The target is the bacterial addiction module toxin RelE.

Target sequence: MPKIPVVFYRESDGTAPVLDWLDALPAKAQDKCRIKIERLYELGHELRRPEADLLRDGIYELRIGLQGMNYRILYFFHGRTAAVLAHGLVKERVVPSREIELALTRKRRFEQDPERHTYEET

Starting nanobody, numbered sequentially along the chain: QVQLQESGGGLVQPGGSLRLSCAASGFSIIFVQMSWVRQAPGEGREWVSGIRLGSGSTDYADSVKGRFTIARDNVKNTLYLLMDSLKSDDTAVYYCAKSFKFRASTNVGDFDSWGQGTQVTVSS

Predicted starting complex, target first:
């Protein structure tokens, strides 16, 4: 099964919102997120419930549960070449529409200039 | 439980080569910042090289750039350091280390797990 590169969205100023969000989490939550991101890398489009689900308009949620907390990483696919991590949050019941809209805004920016909006350290 | 085990150290002449290995267990190395760090006698720990999550891009301390190569084998869950053109200044205990943080760091204080180390000695 072909693996898909997982990349982090970055803003035009170079900030990477999902990386910033991850760095603020407790270490155990970061480790759980890492496990689920690895699953997305391994399975790509084949990652399904209960680990991931389509929300709307091409925005998916990656599901990470830990100690009663419901972490979500919103992501989208760029063709078959990447899974792009766009937005991190803690949800209570449903992902609020404003969070999905933020991920959609980032998706549109990414699609206009993928290289500019891909976080790279090299 | 996270474990890191280095191997491949030894005695080598100047100009020689060595390959260090670090077998990781208890976690997957693919989405973890992994680094090599060395400590020469009587000195502090010096970051040598790292491999970043995502793209897997690599970085090196200026003192080893062009001579050392970091690599990983995701199937074997193993990190490598290929050392060429070794000098006496490379004599040190070499450690494999990981950080729980997603961003790359060269600060040894950001590493949360360490191997036992493997001795590299470069002398004629």
């Amino acid at each position: 099964m072909p693996k898909i590169p997982v990349v982090f969205y970055r803003e035009s100023d170079g900030t990477a919102p999902v990386l910033d969000w991850l760095d603020a989490l407790p270490a155990k939550a970061q480790d759980k997120c890492r496990i689920k991101i690895e699953r997305l890398y391994e399975l790509g489009h084949e990652l399904r419930r209960p680990e991931a689900d389509l929300l709307r308009d091409g925005i998916y949620e990656l599901r990470i549960g830990l100690q009663g907390m419901n972490y979500r990483i919103l992501y989208f696919f760029h063709g078959r070449t990447a899974a792009v991590l766009a937005h991190g949050l803690v949800k209570e019941r449903v992902v609020p529409s404003r969070e999905i809209e933020l991920a959609l805004t980032r998706k549109r920016r990414f699609e206009q200039d993928p290289e500019r909006h891909t976080y790279e350290e090299t | 439980q996270v474990q890191l085990q280095e191997s491949g150290g030894g005695l080598v002449q100047p100009g020689g080569s060595l390959r260090l290995s670090c077998a990781a267990s208890g976690f997957s190395i693919i989405f973890v910042q992994m680094s090599w760090v060395r400590q020469a006698p009587g000195e502090g720990r010096e970051w040598v090289s790292g491999i970043r999550l995502g793209s897997g891009s690599t970085d090196y301390a200026d003192s080893v750039k062009g001579r050392f190569t970091i690599a990983r084998d995701n199937v074997k869950n193993t990190l490598y350091l290929l050392m060429d053109s070794l000098k006496s200044d490379d004599t040190a205990v070499y450690y494999c280390a990981k950080s729980f943080k997603f961003r790359a760091s060269t600060n040894v204080g950001d590493f949360d797990s360490w191997g036992q180390g493997t001795q590299v000695t470069v002398s004629s």

Every structure and every gain or loss in binding described here is a computational prediction, and none has been checked by experiment.

What happens when the nanobody takes the replacement F31I in CDR1? The modelled interaction gets weaker, and the starting design remains the running best. Binder F31 lies against target V6, R34, I37, E38 and Y41, and its backbone forms a hydrogen bond to R34. Isoleucine is also hydrophobic, but probably cannot cover this patch as a flat ring does. The variant cannot be placed reliably on the target, so its own contacts are unknown.

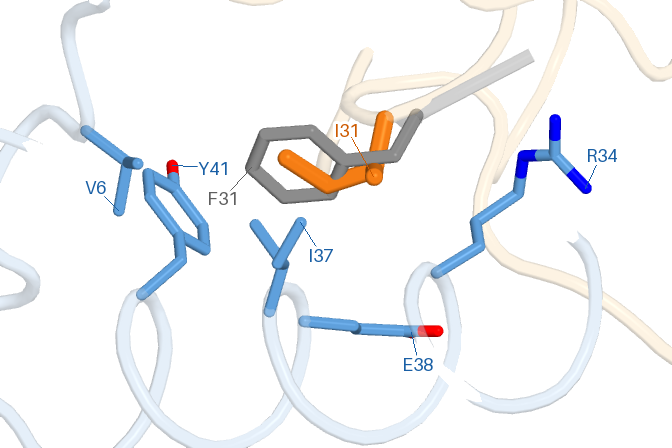
F31I is shown with target V6, R34, I37, E38 and Y41, with the old side chain in gray, the new one in orange and target residues in blue. Only one of the repeated predictions is pictured each time, with dashes for its possible hydrogen bonds; only those that persist from model to model count as bonds in the text.

How does F31W/F102I, which changes both CDR1 and CDR3, compare? It comes out far behind in the prediction and is dropped. Binder F102 normally rests on target L19, L22, Q30, R34 and I37, so this design alters two broadly contacting rings, enlarging one and removing the other. No dependable bound structure emerges, and the loss cannot be assigned to either replacement alone.

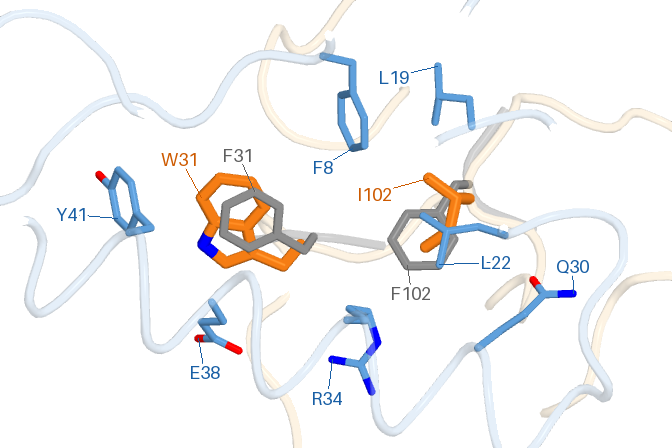
F31W/F102I is shown with target F8, L19, L22, Q30, R34, E38 and Y41.

Does exchanging one positive residue for another, K101R in CDR3, matter? The replacement is computed to be favorable, and this design becomes the running best. The lysine only grazes target D23, Q30 and R34, whereas the arginine donates a hydrogen bond to the backbone of D23. Its longer reach and broad guanidinium group plausibly make that bond possible. The gain comes even though binder L53 loses its contact with target F8.

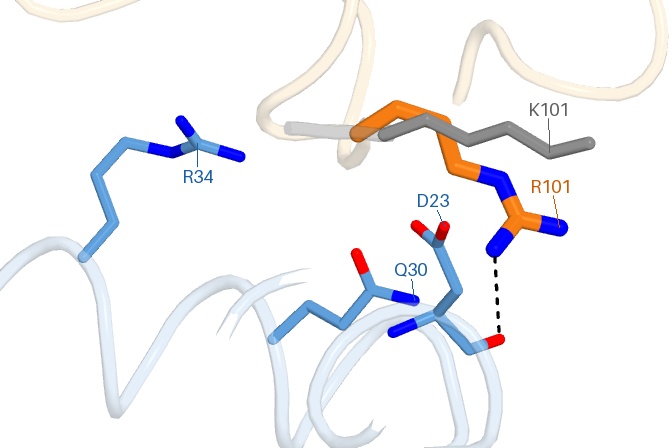
K101R is shown with target D23, Q30 and R34.

With R101 in place, what does F31S/R101H do? The modelled interface deteriorates sharply, so neither replacement is kept. In the running best, binder F31 leans on target E38 and Y41, and binder R101 bonds to target D23. Serine offers little packing surface, while histidine is shorter than arginine and mostly uncharged. Either could contribute, but the bound arrangement is too uncertain to tell.

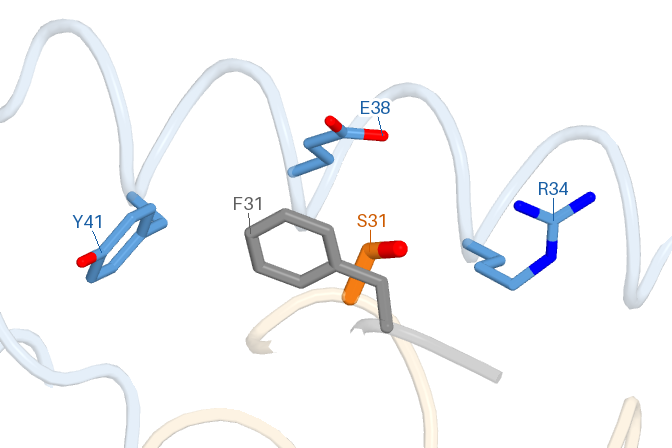
F31S is shown with target R34, E38 and Y41.

What about R52F, in CDR2? It comes out about level in the prediction, and the running best keeps R52. Arginine both lies against target E121 and forms a salt bridge with it, while phenylalanine retains only the packing. Elsewhere, binder L53 regains target F8, and binder K98 loses a salt bridge to target D31. These shifts may offset one another, or the charge pair with E121 may simply be worth little.

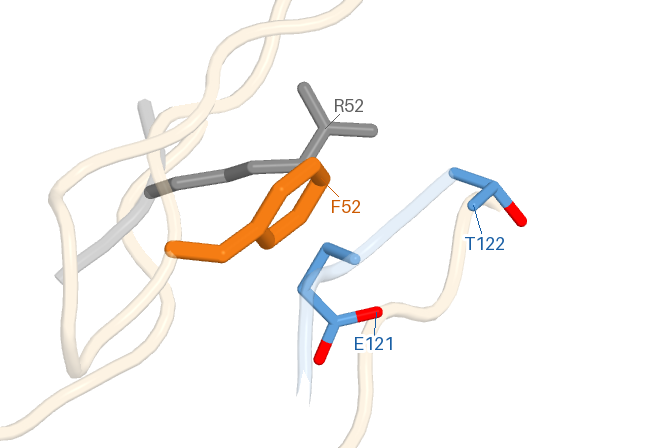
R52F is shown with target E121 and T122.

How does the nanobody respond to F31A? The modelled interaction gets much weaker, with no trustworthy placement on the target, and F31 stays. Alanine could in principle keep the backbone hydrogen bond to target R34, but it has no ring to lay against E38 and Y41. Because this replacement is made alone, it suggests that the side chain itself carries much of the position's value.

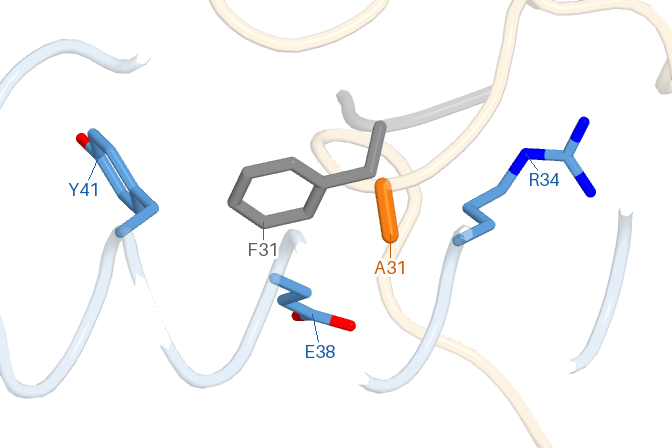
F31A is shown with target R34, E38 and Y41.

Does S99V, in CDR3, help or hurt? It is computed to be unfavorable and is not carried forward. Serine and valine alike make only glancing contact with target R34, so the contacts do not explain the result. One possibility is that a branched, nonpolar side chain disturbs the shape of the loop.

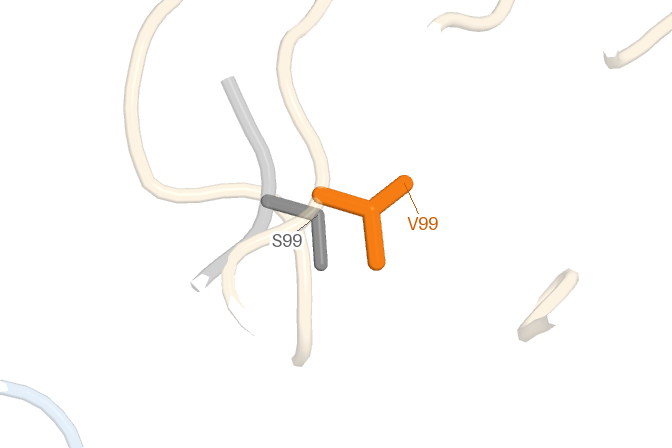
S99V is shown, with no target residue near enough to draw.

What follows from changing two CDR3 neighbors with F100S/R101D? This design falls far behind in the prediction, leaving the running best unchanged. Binder F100 normally covers target A27 and Q30 and makes a backbone hydrogen bond to R34. Serine removes that ring, while aspartate replaces the arginine bonded to target D23 with a negative charge near an acidic residue. Both are plausible costs, though they are not separated here and no reliable complex is obtained.

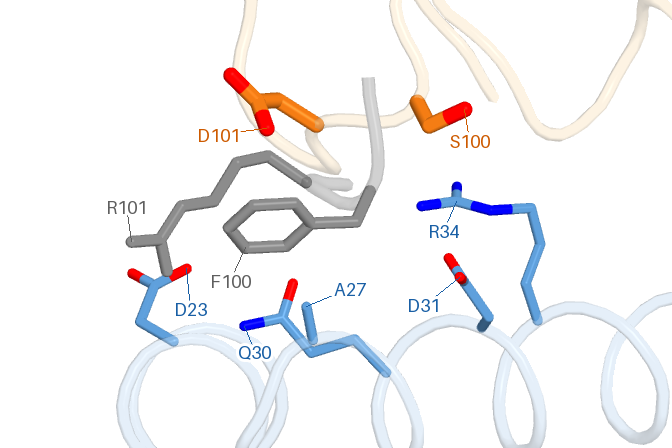
F100S/R101D is shown with target D23, A27, Q30, D31 and R34.

What does one added methyl group, S28T in CDR1, do? The modelled interface improves, and T28 joins R101 in the running best. In this comparison both serine and threonine only brush target E38, so no new contact accounts for the gain. Threonine keeps the hydroxyl, and its branching might steady the loop.

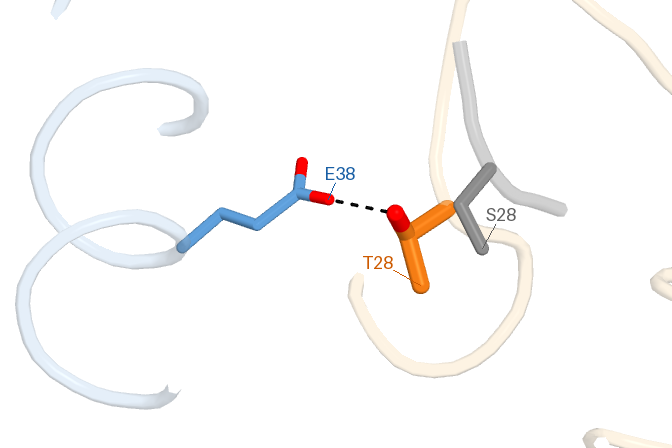
S28T is shown with target E38.

How does Q33N/A104F, spanning CDR1 and CDR3, fare? It comes out ahead in the prediction, and both replacements enter the running best. Binder position 33 has no persistent contact with the target before or after. Binder A104 skims target E121, and the larger F104 finds no lasting partner. An indirect effect on the loops is possible, but the contacts give no explanation, and neither replacement can be credited alone.

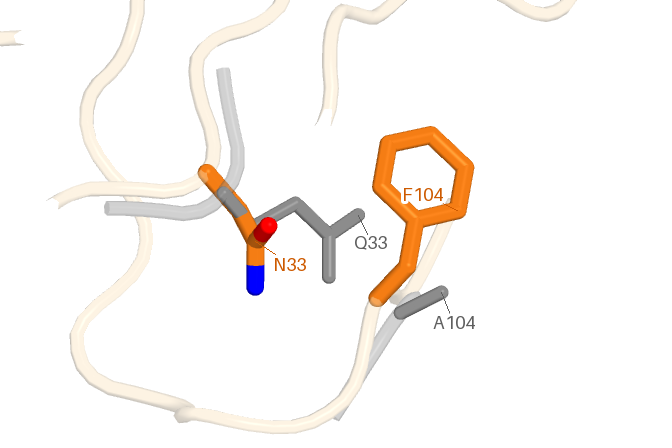
Q33N/A104F is shown, with no target residue near enough to draw.

What does F31I do in this updated nanobody? The modelled interaction gets much weaker, and phenylalanine is retained. This time the variant's contacts can be read: isoleucine keeps the backbone hydrogen bond to target R34 and still presses against R34 and E38, but no longer reaches Y41. Contact between the binder's ring and that target tyrosine therefore looks important, and hydrophobic character alone seems insufficient.

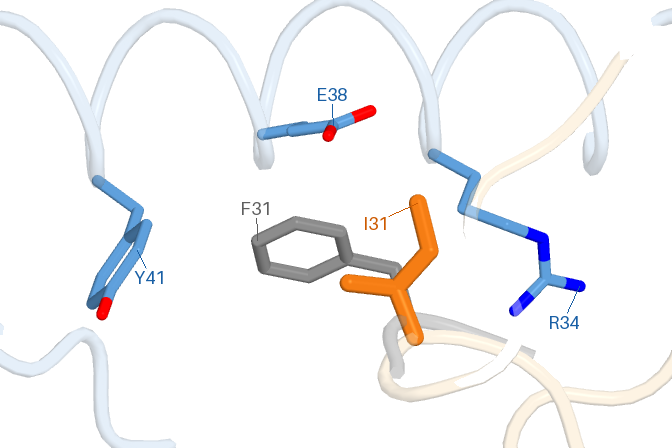
F31I is shown with target R34, E38 and Y41.

What if lysine returns to CDR3 through R101K? The reversal is computed to be strongly unfavorable, so R101 stays. In the running best, the arginine now holds target D23 through both a salt bridge and a hydrogen bond to its backbone. Lysine makes neither and merely grazes target Q30 and R34, while binder F100 also loses its packing against Q30. As the charge is unchanged, arginine's shape and hydrogen bonding are the likely difference.

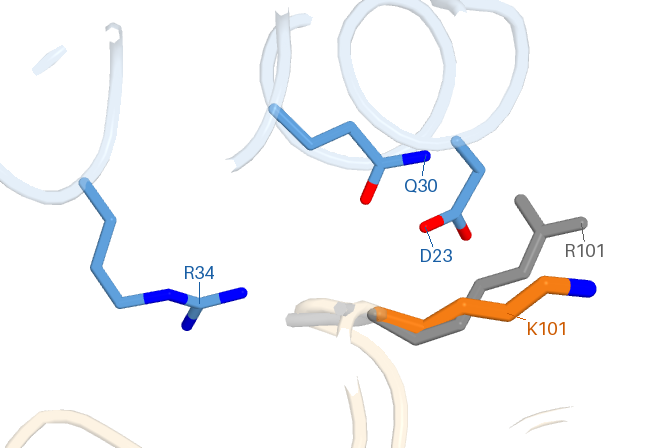
R101K is shown with target D23, Q30 and R34.

Where does L53F/F102N, in CDR2 and CDR3, land? It lands far behind in the prediction and is set aside, with no credible bound arrangement. Binder L53 has only marginal contact with target R34 and E121, but binder F102 nestles among target F8, L19, L22, Q30, R34 and I37. A small polar asparagine would seem poorly suited to that largely hydrophobic site, although the added bulk at position 53 may also play a part.

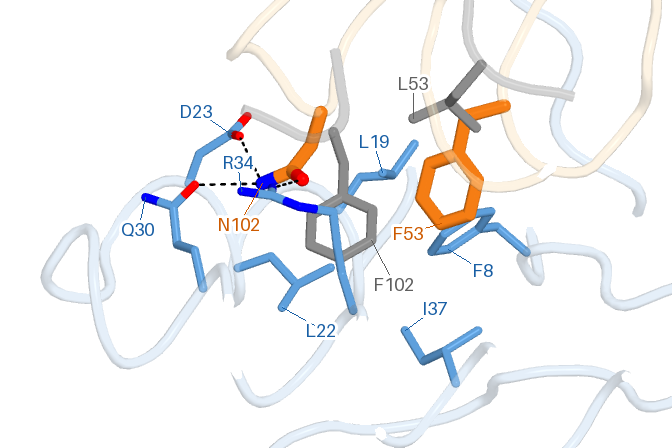
L53F/F102N is shown with target F8, L19, L22, D23, Q30, R34 and I37.

How do the charge changes of L53K/R101D play out? The modelled interface deteriorates severely, and the running best stands. Aspartate cannot reproduce arginine's salt bridge with target D23 and would be expected to repel it. Lysine at binder position 53 brings a positive charge near both target R34 and E121, with unclear effect. The complex is too uncertain to inspect, and the two effects cannot be separated.

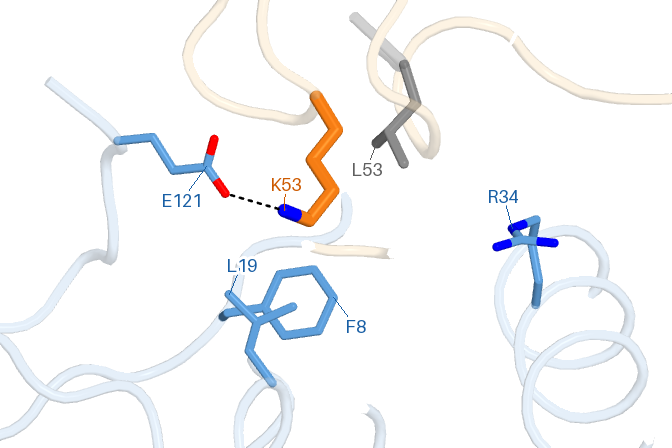
L53K is shown with target F8, L19, R34 and E121.

What is the effect of R52L in CDR2? The modelled interaction becomes far weaker, so arginine remains. Here R52 lies along target E121 and forms a hydrogen bond to the backbone of T122, and leucine preserves only the E121 contact. The lost bond is probably not the whole story, since phenylalanine cannot make it either and is tolerated in an earlier background. Side-chain size, flatness or the intervening replacements may matter.

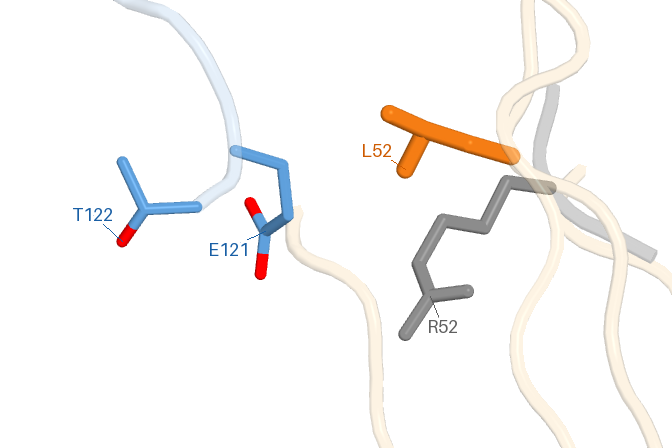
R52L is shown with target E121 and T122.

Which way does D112H, late in CDR3, move the result? It is computed to be unfavorable, and D112 is kept. The binder's aspartate sits close to target D31, a like charge, and histidine exchanges that apparent repulsion for a hydrogen bond. The local contacts thus fail to explain the outcome. D112 may have a role within the nanobody that outweighs its awkward neighbor.

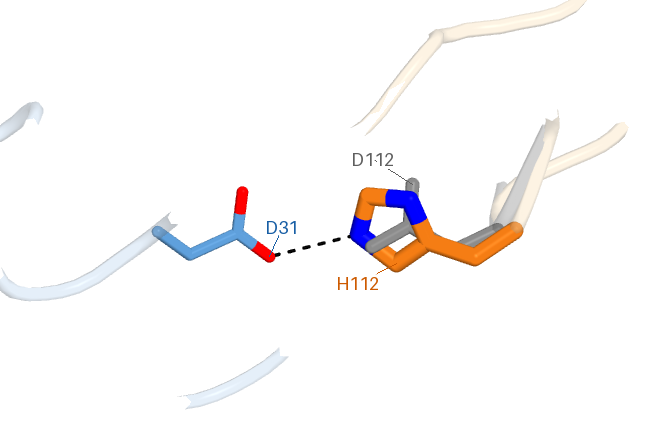
D112H is shown with target D31.

What comes of F31K/S55N, in CDR1 and CDR2? The design comes out behind in the prediction and is not adopted. Lysine keeps the backbone hydrogen bond to target R34 and the contact with E38, where it adds a salt bridge, but gives up the packing against R34 and Y41. Binder position 55 loses its faint contact with target E121. Meanwhile binder V32 settles against target R34, and binder T28 loses a hydrogen bond that it now makes to target E38 in the running best. The new charge pair apparently does not repay the combined losses.

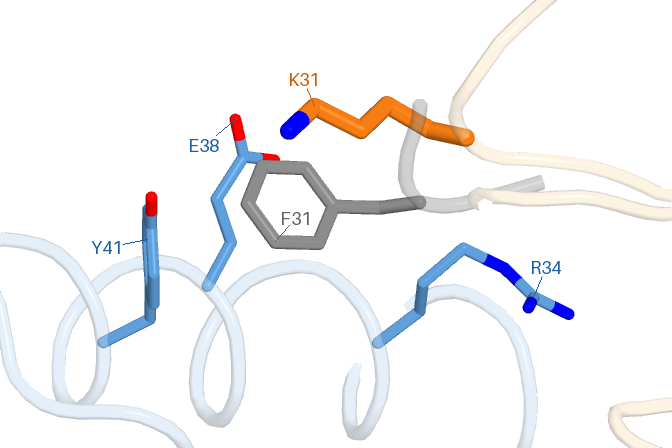
F31K is shown with target R34, E38 and Y41.

How does a large aromatic residue, introduced by R101W, perform in CDR3? The modelled interface deteriorates greatly, and no dependable bound structure is found. Tryptophan has no positive charge to pair with target D23, and its rigid rings are unlikely to reproduce arginine's bond to that residue's backbone. Size alone appears to be no substitute, and R101 stays.

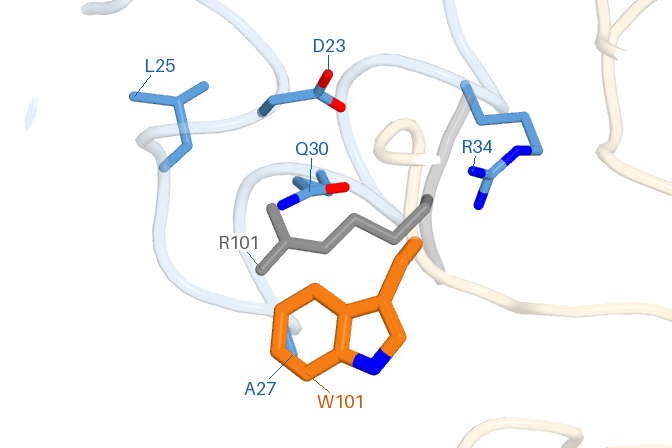
R101W is shown with target D23, L25, A27, Q30 and R34.

The best design of the series carries S28T/Q33N/K101R/A104F. It comes out far ahead of the start in the prediction, and its interface is modelled with confidence.

Its sequence is: QVQLQESGGGLVQPGGSLRLSCAASGFTIIFVNMSWVRQAPGEGREWVSGIRLGSGSTDYADSVKGRFTIARDNVKNTLYLLMDSLKSDDTAVYYCAKSFRFRFSTNVGDFDSWGQGTQVTVSS

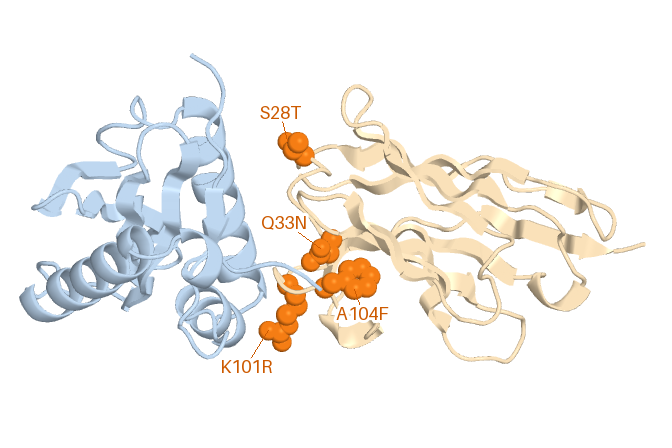
The whole final complex is shown with the target in pale blue, the binder in pale orange and the side chains that differ from the start as orange spheres.

Against RelE, the predictions favor aromatic side chains on the target's helical face, with positive residues beside its acidic ones. Binder position 31 does best with phenylalanine, spanning target R34, E38 and Y41. In CDR3, F100 covers target A27 and Q30, and F102 occupies the hydrophobic site around target F8, L19, L22 and I37, though these two rings are only ever replaced alongside another residue. Position 101 favors arginine specifically, bonded to target D23, and binder R103 and K98 add modelled salt bridges to target D20 and D23, and to D31, respectively.

Around this core, the predictions favor binder T28 beside target E38, and R52 along target E121 and T122, with phenylalanine tolerated at 52 in an earlier background. Binder N33 and F104 are favored as a pair despite having no steady target contact, and S99 and D112 are better left in place than changed to valine and histidine. The predictions argue against small or aliphatic residues at 31, leucine at 52, and lysine or tryptophan at 101. Designs that include an acid at 101, or small polar residues at 100 or 102, are also computed to fare poorly.